A tryptophan on a helix near the end of the chain stands out in this site on 50S ribosomal protein L7ae from Clostridia. The binder is a nanobody, numbered sequentially along its chain. All structures and outcomes here come from a model and, though plausible, are untested by experiment.

Target: MNHNKALNLLGFAQRAGKIISGEACTAFIKQKKVFLIILAQDASDNTKNQIIPLCRQYKIPFLELGSKIDLGISIGKSPRAVIGVLEKNFADAIWKTFY

Starting nanobody: QVQLQESGGGLVAAGGSLRLSCAASGNTDDIQLVGWYRQAPGKERELVASIMVGDLIKYADSVKGRFTISRDNAKNTVYLAMASLKPEDTAVYYCAAAPWGRGITQGSPIERMNYWGQGTQVTVSS

Predicted starting complex, target first:
Amino acid sequence: MNHNKALNLLGFAQRAGKIISGEACTAFIKQKKVFLIILAQDASDNTKNQIIPLCRQYKIPFLELGSKIDLGISIGKSPRAVIGVLEKNFADAIWKTFY
Amino acid sequence: QVQLQESGGGLVAAGGSLRLSCAASGNTDDIQLVGWYRQAPGKERELVASIMVGDLIKYADSVKGRFTISRDNAKNTVYLAMASLKPEDTAVYYCAAAPWGRGITQGSPIERMNYWGQGTQVTVSS
Repeated sequence: MNHNKALNLLGFAQRAGKIISGEACTAFIKQKKVFLIILAQDASDNTKNQIIPLCRQYKIPFLELGSKIDLGISIGKSPRAVIGVLEKNFADAIWKTFY
Repeated sequence: QVQLQESGGGLVAAGGSLRLSCAASGNTDDIQLVGWYRQAPGKERELVASIMVGDLIKYADSVKGRFTISRDNAKNTVYLAMASLKPEDTAVYYCAAAPWGRGITQGSPIERMNYWGQGTQVTVSS
């Protein structure tokens, strides 16, 4: 229902330079440089098992949203399993579309 | 398991203030989201305010500017400060929580909540 709005907000955040994706997300979680993690619903079990415990440990909220293809398209890139939102205002806007 | 205990409800005159507390016990490190919901007689339970780990906060439009949600992690307690109370705020107020691993983006927030308190009555007189 609100998938399109959230994906559009990811695109706005990317254009503002407030998105990181892929392997760099683990370091940003550990450094608390990310305010919200977006996991693709079709991310592999290996990816989820790596990312979710880190989010718990460092108190970073996460949401499962869309496919890897959807997330890649939203930020103008190839498929992405993990996206990090680097600004609190964008993170607030995105999670509020669902909660 | 997580247990939630609300407190701080009561009777207050219109324009008054109350502060609700939601104390969590058990496996509280497993909680990603805490919310306050309310249910007036004959109405559906509705979101009032929620706070996600990392202090991402949402308010219902009807309470913006009057209510403030906050968290004290040392006490495992979430508060709802209610000011400028109106008779339409009269309801049973419930604390609810969702654990980590709840990233589901379908359905209502109520359907995604796993733990609920027993509720505390707030009555606002005219």

Each step alters the incumbent, the best design so far, and is compared with it.

## Step 1: Two glycines

What do G54Y in CDR2 and G101L in CDR3 do, when Gly54 only grazes target Lys59 and Lys88, and Gly101 target Phe62? The pair comes out far behind in the prediction, with no reliable placement on the target. Either loop may need glycine's small size or flexibility.

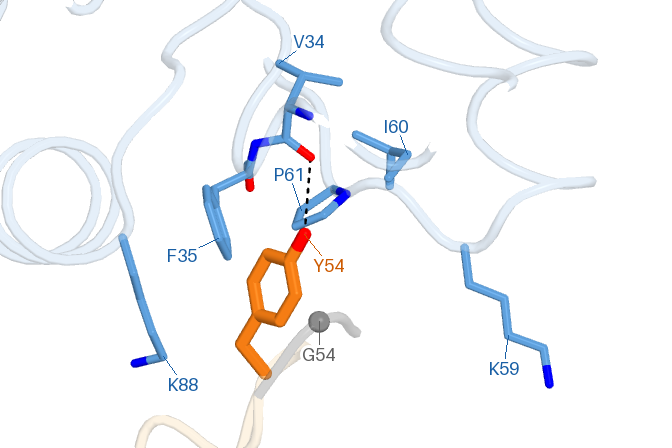
G54Y near target Lys59, Pro61 and Lys88, with the old side chain gray, the new one orange and target residues blue. These views use one predicted model apiece and draw its polar contacts as dashes; the description keeps to bonds found in a majority of the models.

## Step 2: Position 32

Can Q32Y in CDR1 replace a glutamine that hydrogen-bonds to the backbone of target Phe62? The variant falls behind in the prediction and cannot be placed with confidence. A rigid ring probably cannot reproduce the slender amide's bond.

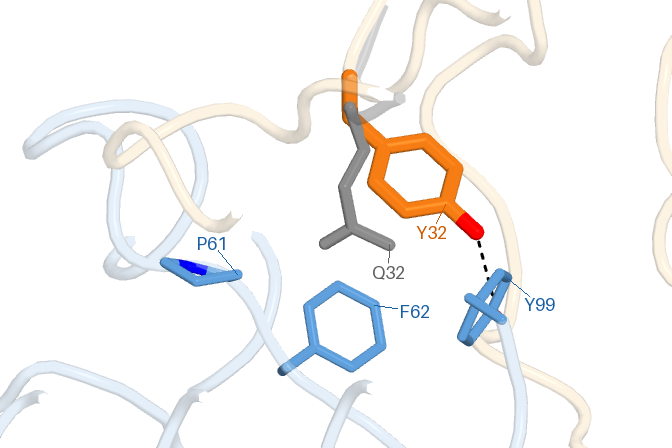
Q32Y beside target Pro61 and Phe62.

## Step 3: Position 29

Does D29N matter in CDR1, where Asp29 brushes target Arg56? The prediction is essentially level, so the incumbent stays. Asn29 lightly meets target Arg56 and Lys59, suggesting that this charge contributes little here.

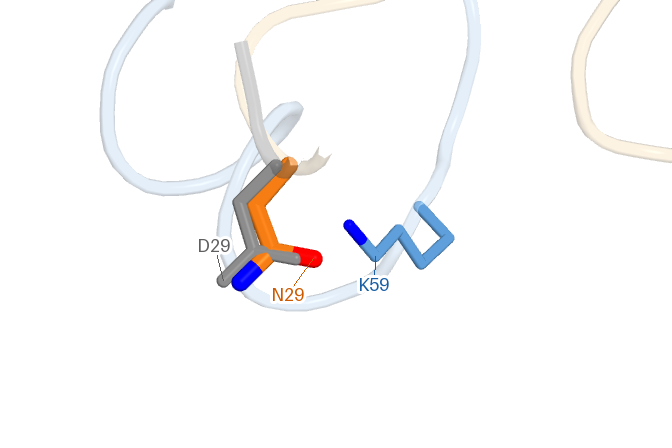
D29N beside target Lys59.

## Step 4: Aromatics in CDR2 and CDR3

How do I57W and W100Y fare? Ile57 skims target Asp92, Trp95 and Lys96, while Trp100 rests against target Cys55, Arg56, Ile60, Pro61 and Phe62.

Together they are predicted to stabilize the complex, and both carry forward. Tyr100 keeps much of the packing and hydrogen-bonds to the backbone of target Cys55 and Ile60, while Trp57's backbone bonds to target Lys96. A hydroxyl plausibly suits this pocket's exposed backbone, though neither substitution is tested alone.

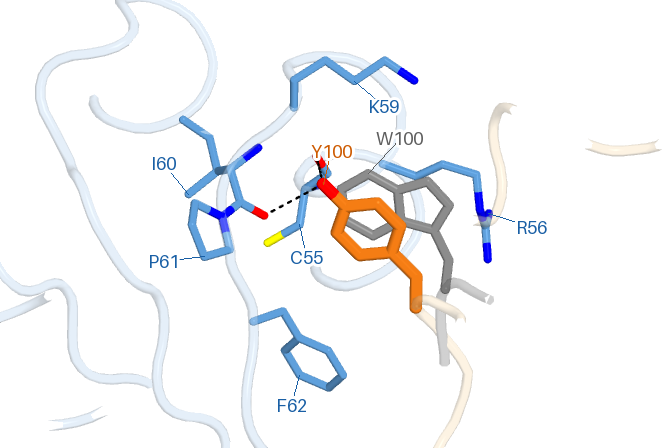
W100Y among target Cys55, Arg56, Ile60 and Phe62.

## Step 5: Changes in all three loops

What follows from Q32E, V53E, G54W and P109F? Gln32 bonds to target Phe62's backbone, Val53 leans on target Lys59 and Pro61, Gly54 grazes target Lys59 and Lys88, and Pro109 lies against target Tyr99.

The set lands far behind in the prediction, without a trustworthy pose. Glutamate at 32 lacks the amide's hydrogen-bond donor, and the large rings could crowd the interface, but the cause is unresolved.

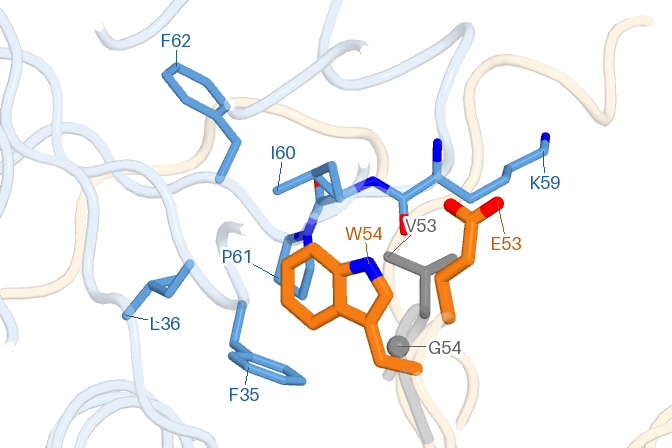
G54W and V53E laid onto the earlier design's pose, near target Phe35, Lys59 and Pro61.

## Step 6: Side-chain length

What about D30E, D55E and T105S? Asp30 forms a salt bridge with target Arg56, Asp55's backbone bonds to target Lys88, and Thr105 touches target Phe98.

These are predicted to destabilize the complex. Glu55 keeps its backbone bond and Ser105 trades its packing for a bond to target Gln41, but Glu30 hardly reaches target Arg56. The lost salt bridge is a likely cost, suggesting that length matters as well as charge.

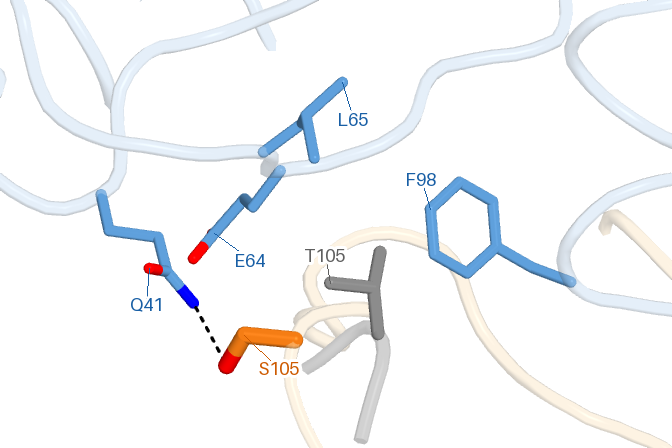
T105S near target Gln41, Glu64 and Phe98.

## Step 7: Positions 50, 53 and 109

Where do S50G, V53L and P109A lead? Ser50 brushes target Trp95, Val53 meets target Lys59 and Pro61, and Pro109 touches target Tyr99.

The prediction puts the trio far behind and offers no dependable pose. Adding glycine and removing proline may loosen the loops, but no contacts are available to test that idea.

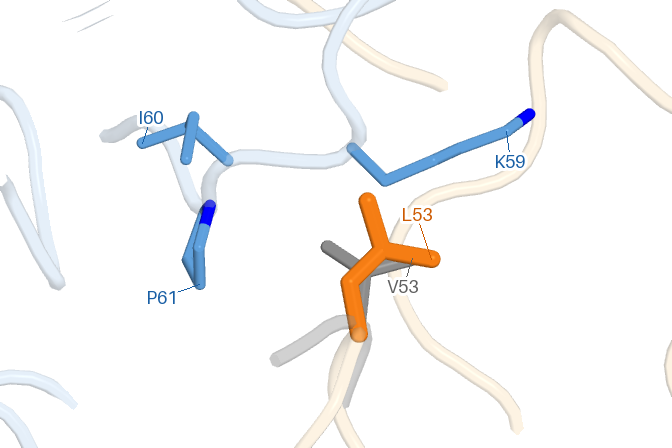
V53L laid onto the earlier design's pose, beside target Lys59, Ile60 and Pro61.

## Step 8: Positions 52, 103 and 106

What changes with M52L, G103S and Q106M? Met52 sits against target Pro61 and Trp95, Gly103 skims target Glu64, and Gln106 has no lasting contact.

This variant comes out ahead in the prediction and becomes the incumbent. Leu52 keeps both nonpolar contacts, Ser103 hydrogen-bonds to target Glu64, and Met106 grazes target Gln41. Binder Ile104 also gains contact with target Leu63. A firmer CDR3 hold along this strand may explain the gain, though credit is shared.

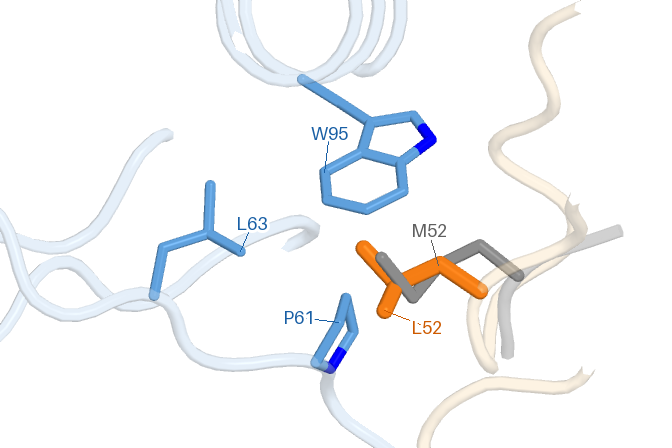
M52L near target Pro61, Leu63 and Trp95.

## Step 9: Position 58

What does K58F do in CDR2, where Lys58 lies along target Trp95, Lys96 and Tyr99 and bonds to target Phe98's backbone? It is predicted to stabilize the complex and is kept. Phe58 settles against target Tyr99, which also gains a hydrogen bond from binder Ser50. Pairing the rings and removing a positive charge near target Lys96 could both help.

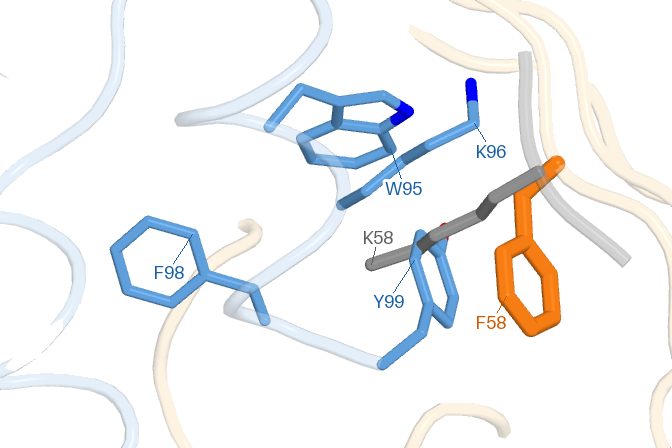
K58F beside target Trp95, Lys96 and Tyr99.

## Step 10: Position 50

How does S50I fare, given Ser50's hydrogen bond to target Tyr99? It comes out behind in the prediction. Ile50 contacts target Trp95 and Tyr99, but the added packing apparently does not repay the lost hydroxyl.

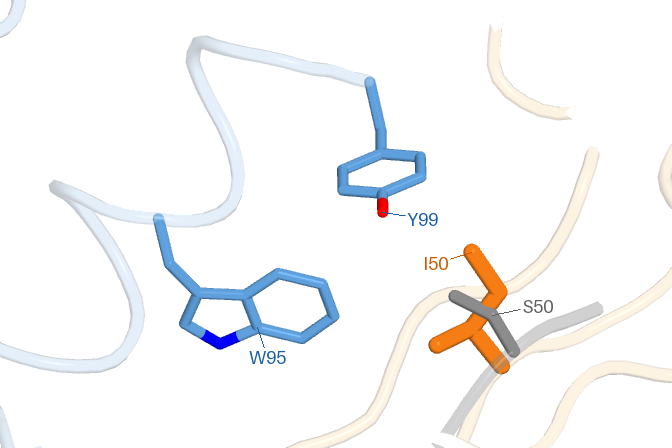
S50I next to target Trp95 and Tyr99.

## Step 11: Positions 33 and 50

What happens with L33N and S50Y, when Leu33 rests on target Trp95 and Ser50 bonds to target Tyr99? The pair is predicted to destabilize the complex greatly. Asn33 takes over bonding to target Tyr99 and Tyr50 touches both target rings, but binder Leu56 loses target Trp95. Bulk at 50 may displace CDR2, while asparagine offers poorer nonpolar cover.

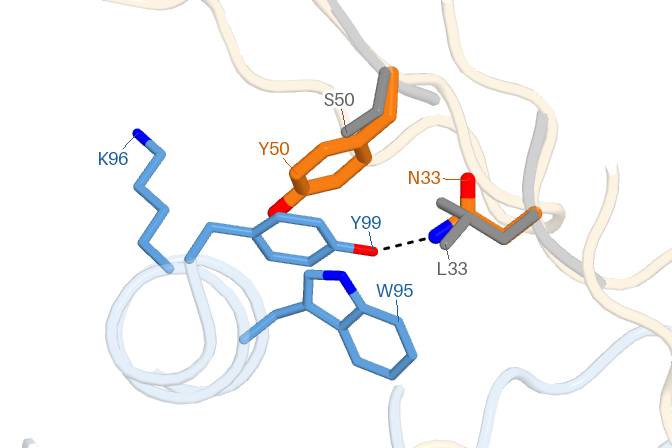
S50Y and L33N near target Trp95, Lys96 and Tyr99.

## Step 12: Position 56

Is L56V a meaningful change for a CDR2 leucine nestled among target Lys88, Ala91, Asp92 and Trp95? Alone, it drops the design far behind in the prediction. Val56 reaches only target Asp92 and Trp95, and binder Trp57 loses its backbone bond to target Lys96. Leucine's reach seems necessary to seat the loop on this helix.

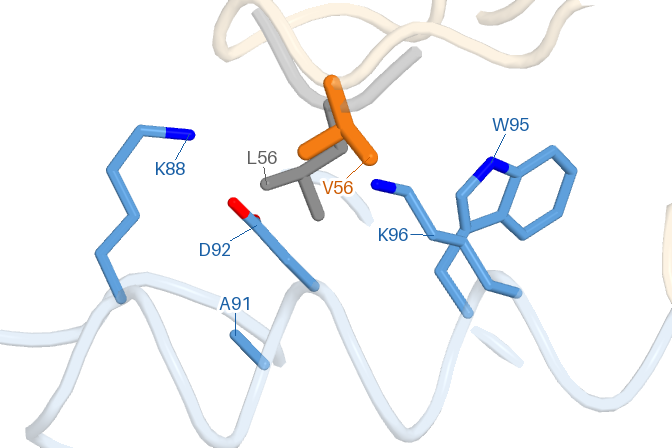
L56V along target Lys88, Ala91, Asp92 and Trp95.

## Step 13: Branched side chains

What results from L33I and F58V, where Leu33 touches target Trp95 and Phe58 target Tyr99? A large destabilization is predicted. Ile33 retains its partner and Val58 meets target Lys96 and Tyr99, but the nanobody shifts. CDR1 loses its salt bridges to target Arg56 and Lys59 and its bond to target Phe62. Reshaping these nonpolar contacts apparently disturbs distant polar ones.

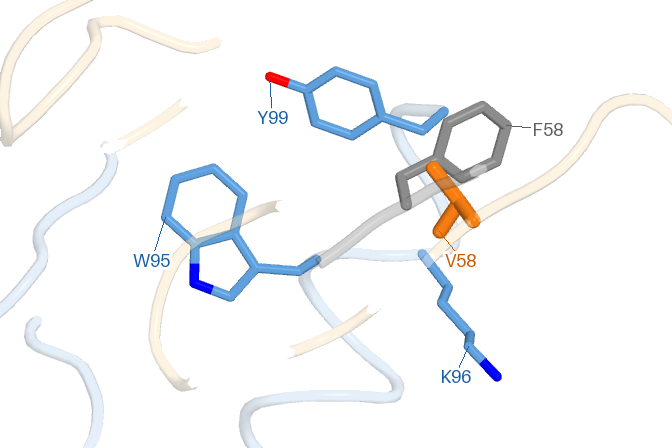
F58V near target Trp95, Lys96 and Tyr99.

## Step 14: Three CDR2 positions

How do V53A, L56I and F58A compare? Val53 contacts target Lys59 and Pro61, Leu56 the target helix from Lys88 to Trp95, and Phe58 target Tyr99.

They finish far behind in the prediction. Ala53 loses target Lys59 and Ile56 loses target Lys88. Ala58 still touches target Tyr99, but binder Ser50 and Pro109 no longer hold it. Smaller or differently branched side chains probably fill this surface less well.

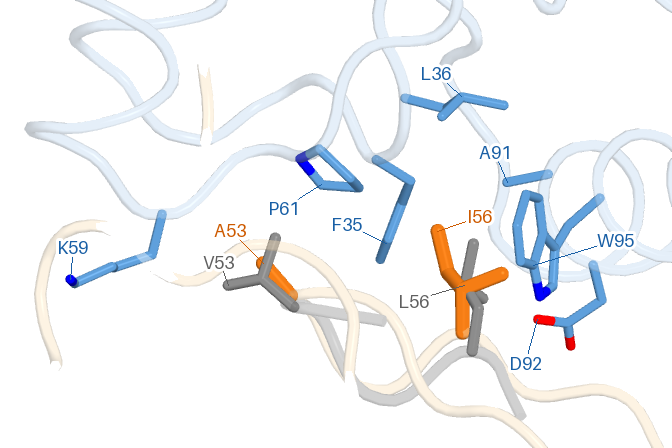
L56I and V53A near target Lys59, Pro61, Ala91 and Trp95.

## Step 15: Position 57 and CDR3

What comes of W57T, P99L, G101S and R102T? Trp57's backbone bonds to target Lys96, while binder Pro99, Gly101 and Arg102 make no persistent contact.

The combination moves ahead in the prediction and is adopted. Thr57 keeps the backbone bond, so that bond needs no ring. Thr102 brushes target Phe62, binder Tyr100 gains packing with target Ile60, and Leu99 and Ser101 stay clear. These modest changes leave the gain largely unexplained.

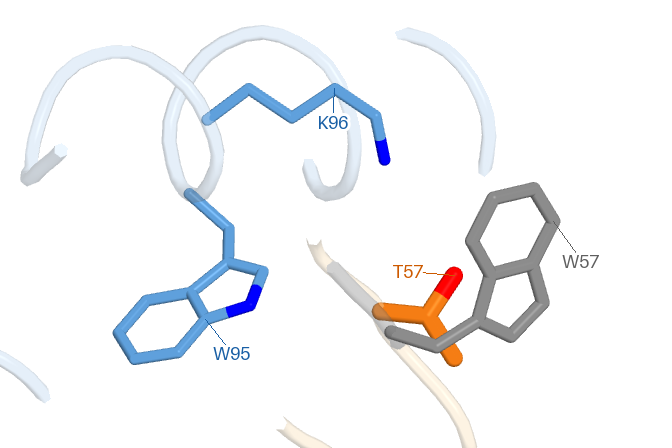
W57T beside target Trp95 and Lys96.

## Step 16: Positions 30, 57 and 100

What is the effect of D30L, T57H and Y100W? Asp30 pairs with target Arg56, Thr57's backbone bonds to target Lys96, and Tyr100 fills its pocket, bonding to target Ile60's backbone.

The prediction leaves this variant far behind. Leu30 cannot form the salt bridge, His57's backbone switches to target Asp92, and Trp100 packs without the hydrogen bond. Binder Ser103 and Ile104 also lose their bonds to target Glu64. These polar losses probably add up.

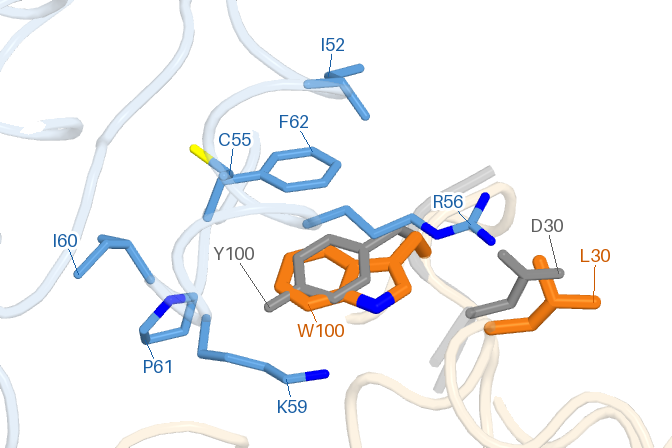
Y100W and D30L near target Cys55, Arg56, Ile60 and Phe62.

## What the target wants

The best design comes from step 15, includes the changes from steps 4, 8 and 9, and is predicted to be far ahead of the start.

Final nanobody: QVQLQESGGGLVAAGGSLRLSCAASGNTDDIQLVGWYRQAPGKERELVASILVGDLTFYADSVKGRFTISRDNAKNTVYLAMASLKPEDTAVYYCAAALYSTSITMGSPIERMNYWGQGTQVTVSS

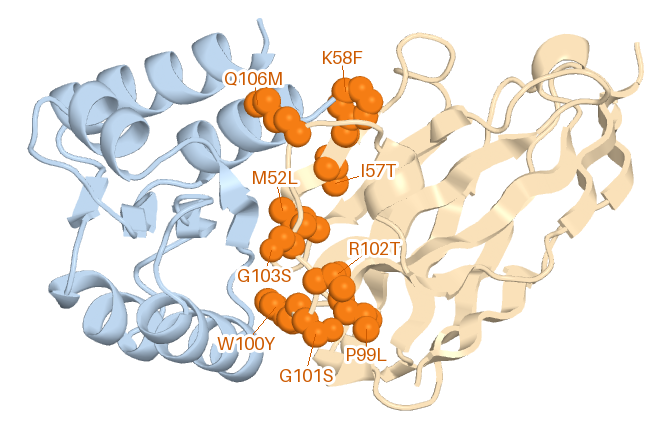
The final complex, target pale blue and binder pale orange, with side chains that differ from the start as orange spheres.

The predictions favor close nonpolar cover of target Trp95 by binder Leu33, Leu52 and especially Leu56, with Val53 against target Pro61. Around target Tyr99, they favor an aromatic ring at 58, a small hydroxyl at 50 and the retained Pro109.

Across the site, the favored design pairs binder Asp30 with target Arg56, Gln32 with target Phe62's backbone, and Tyr100 with target Ile60's backbone. Binder Ser103 and Ile104 bond to target Glu64, while Ile104, Met106 and Arg112 gather around target Phe98.

The predictions argue against shortening Leu56 or putting bulk at 32 or 50. Less certainly, because these changes came in groups, they discourage large rings at 54, small side chains at 58 and replacing Asp30.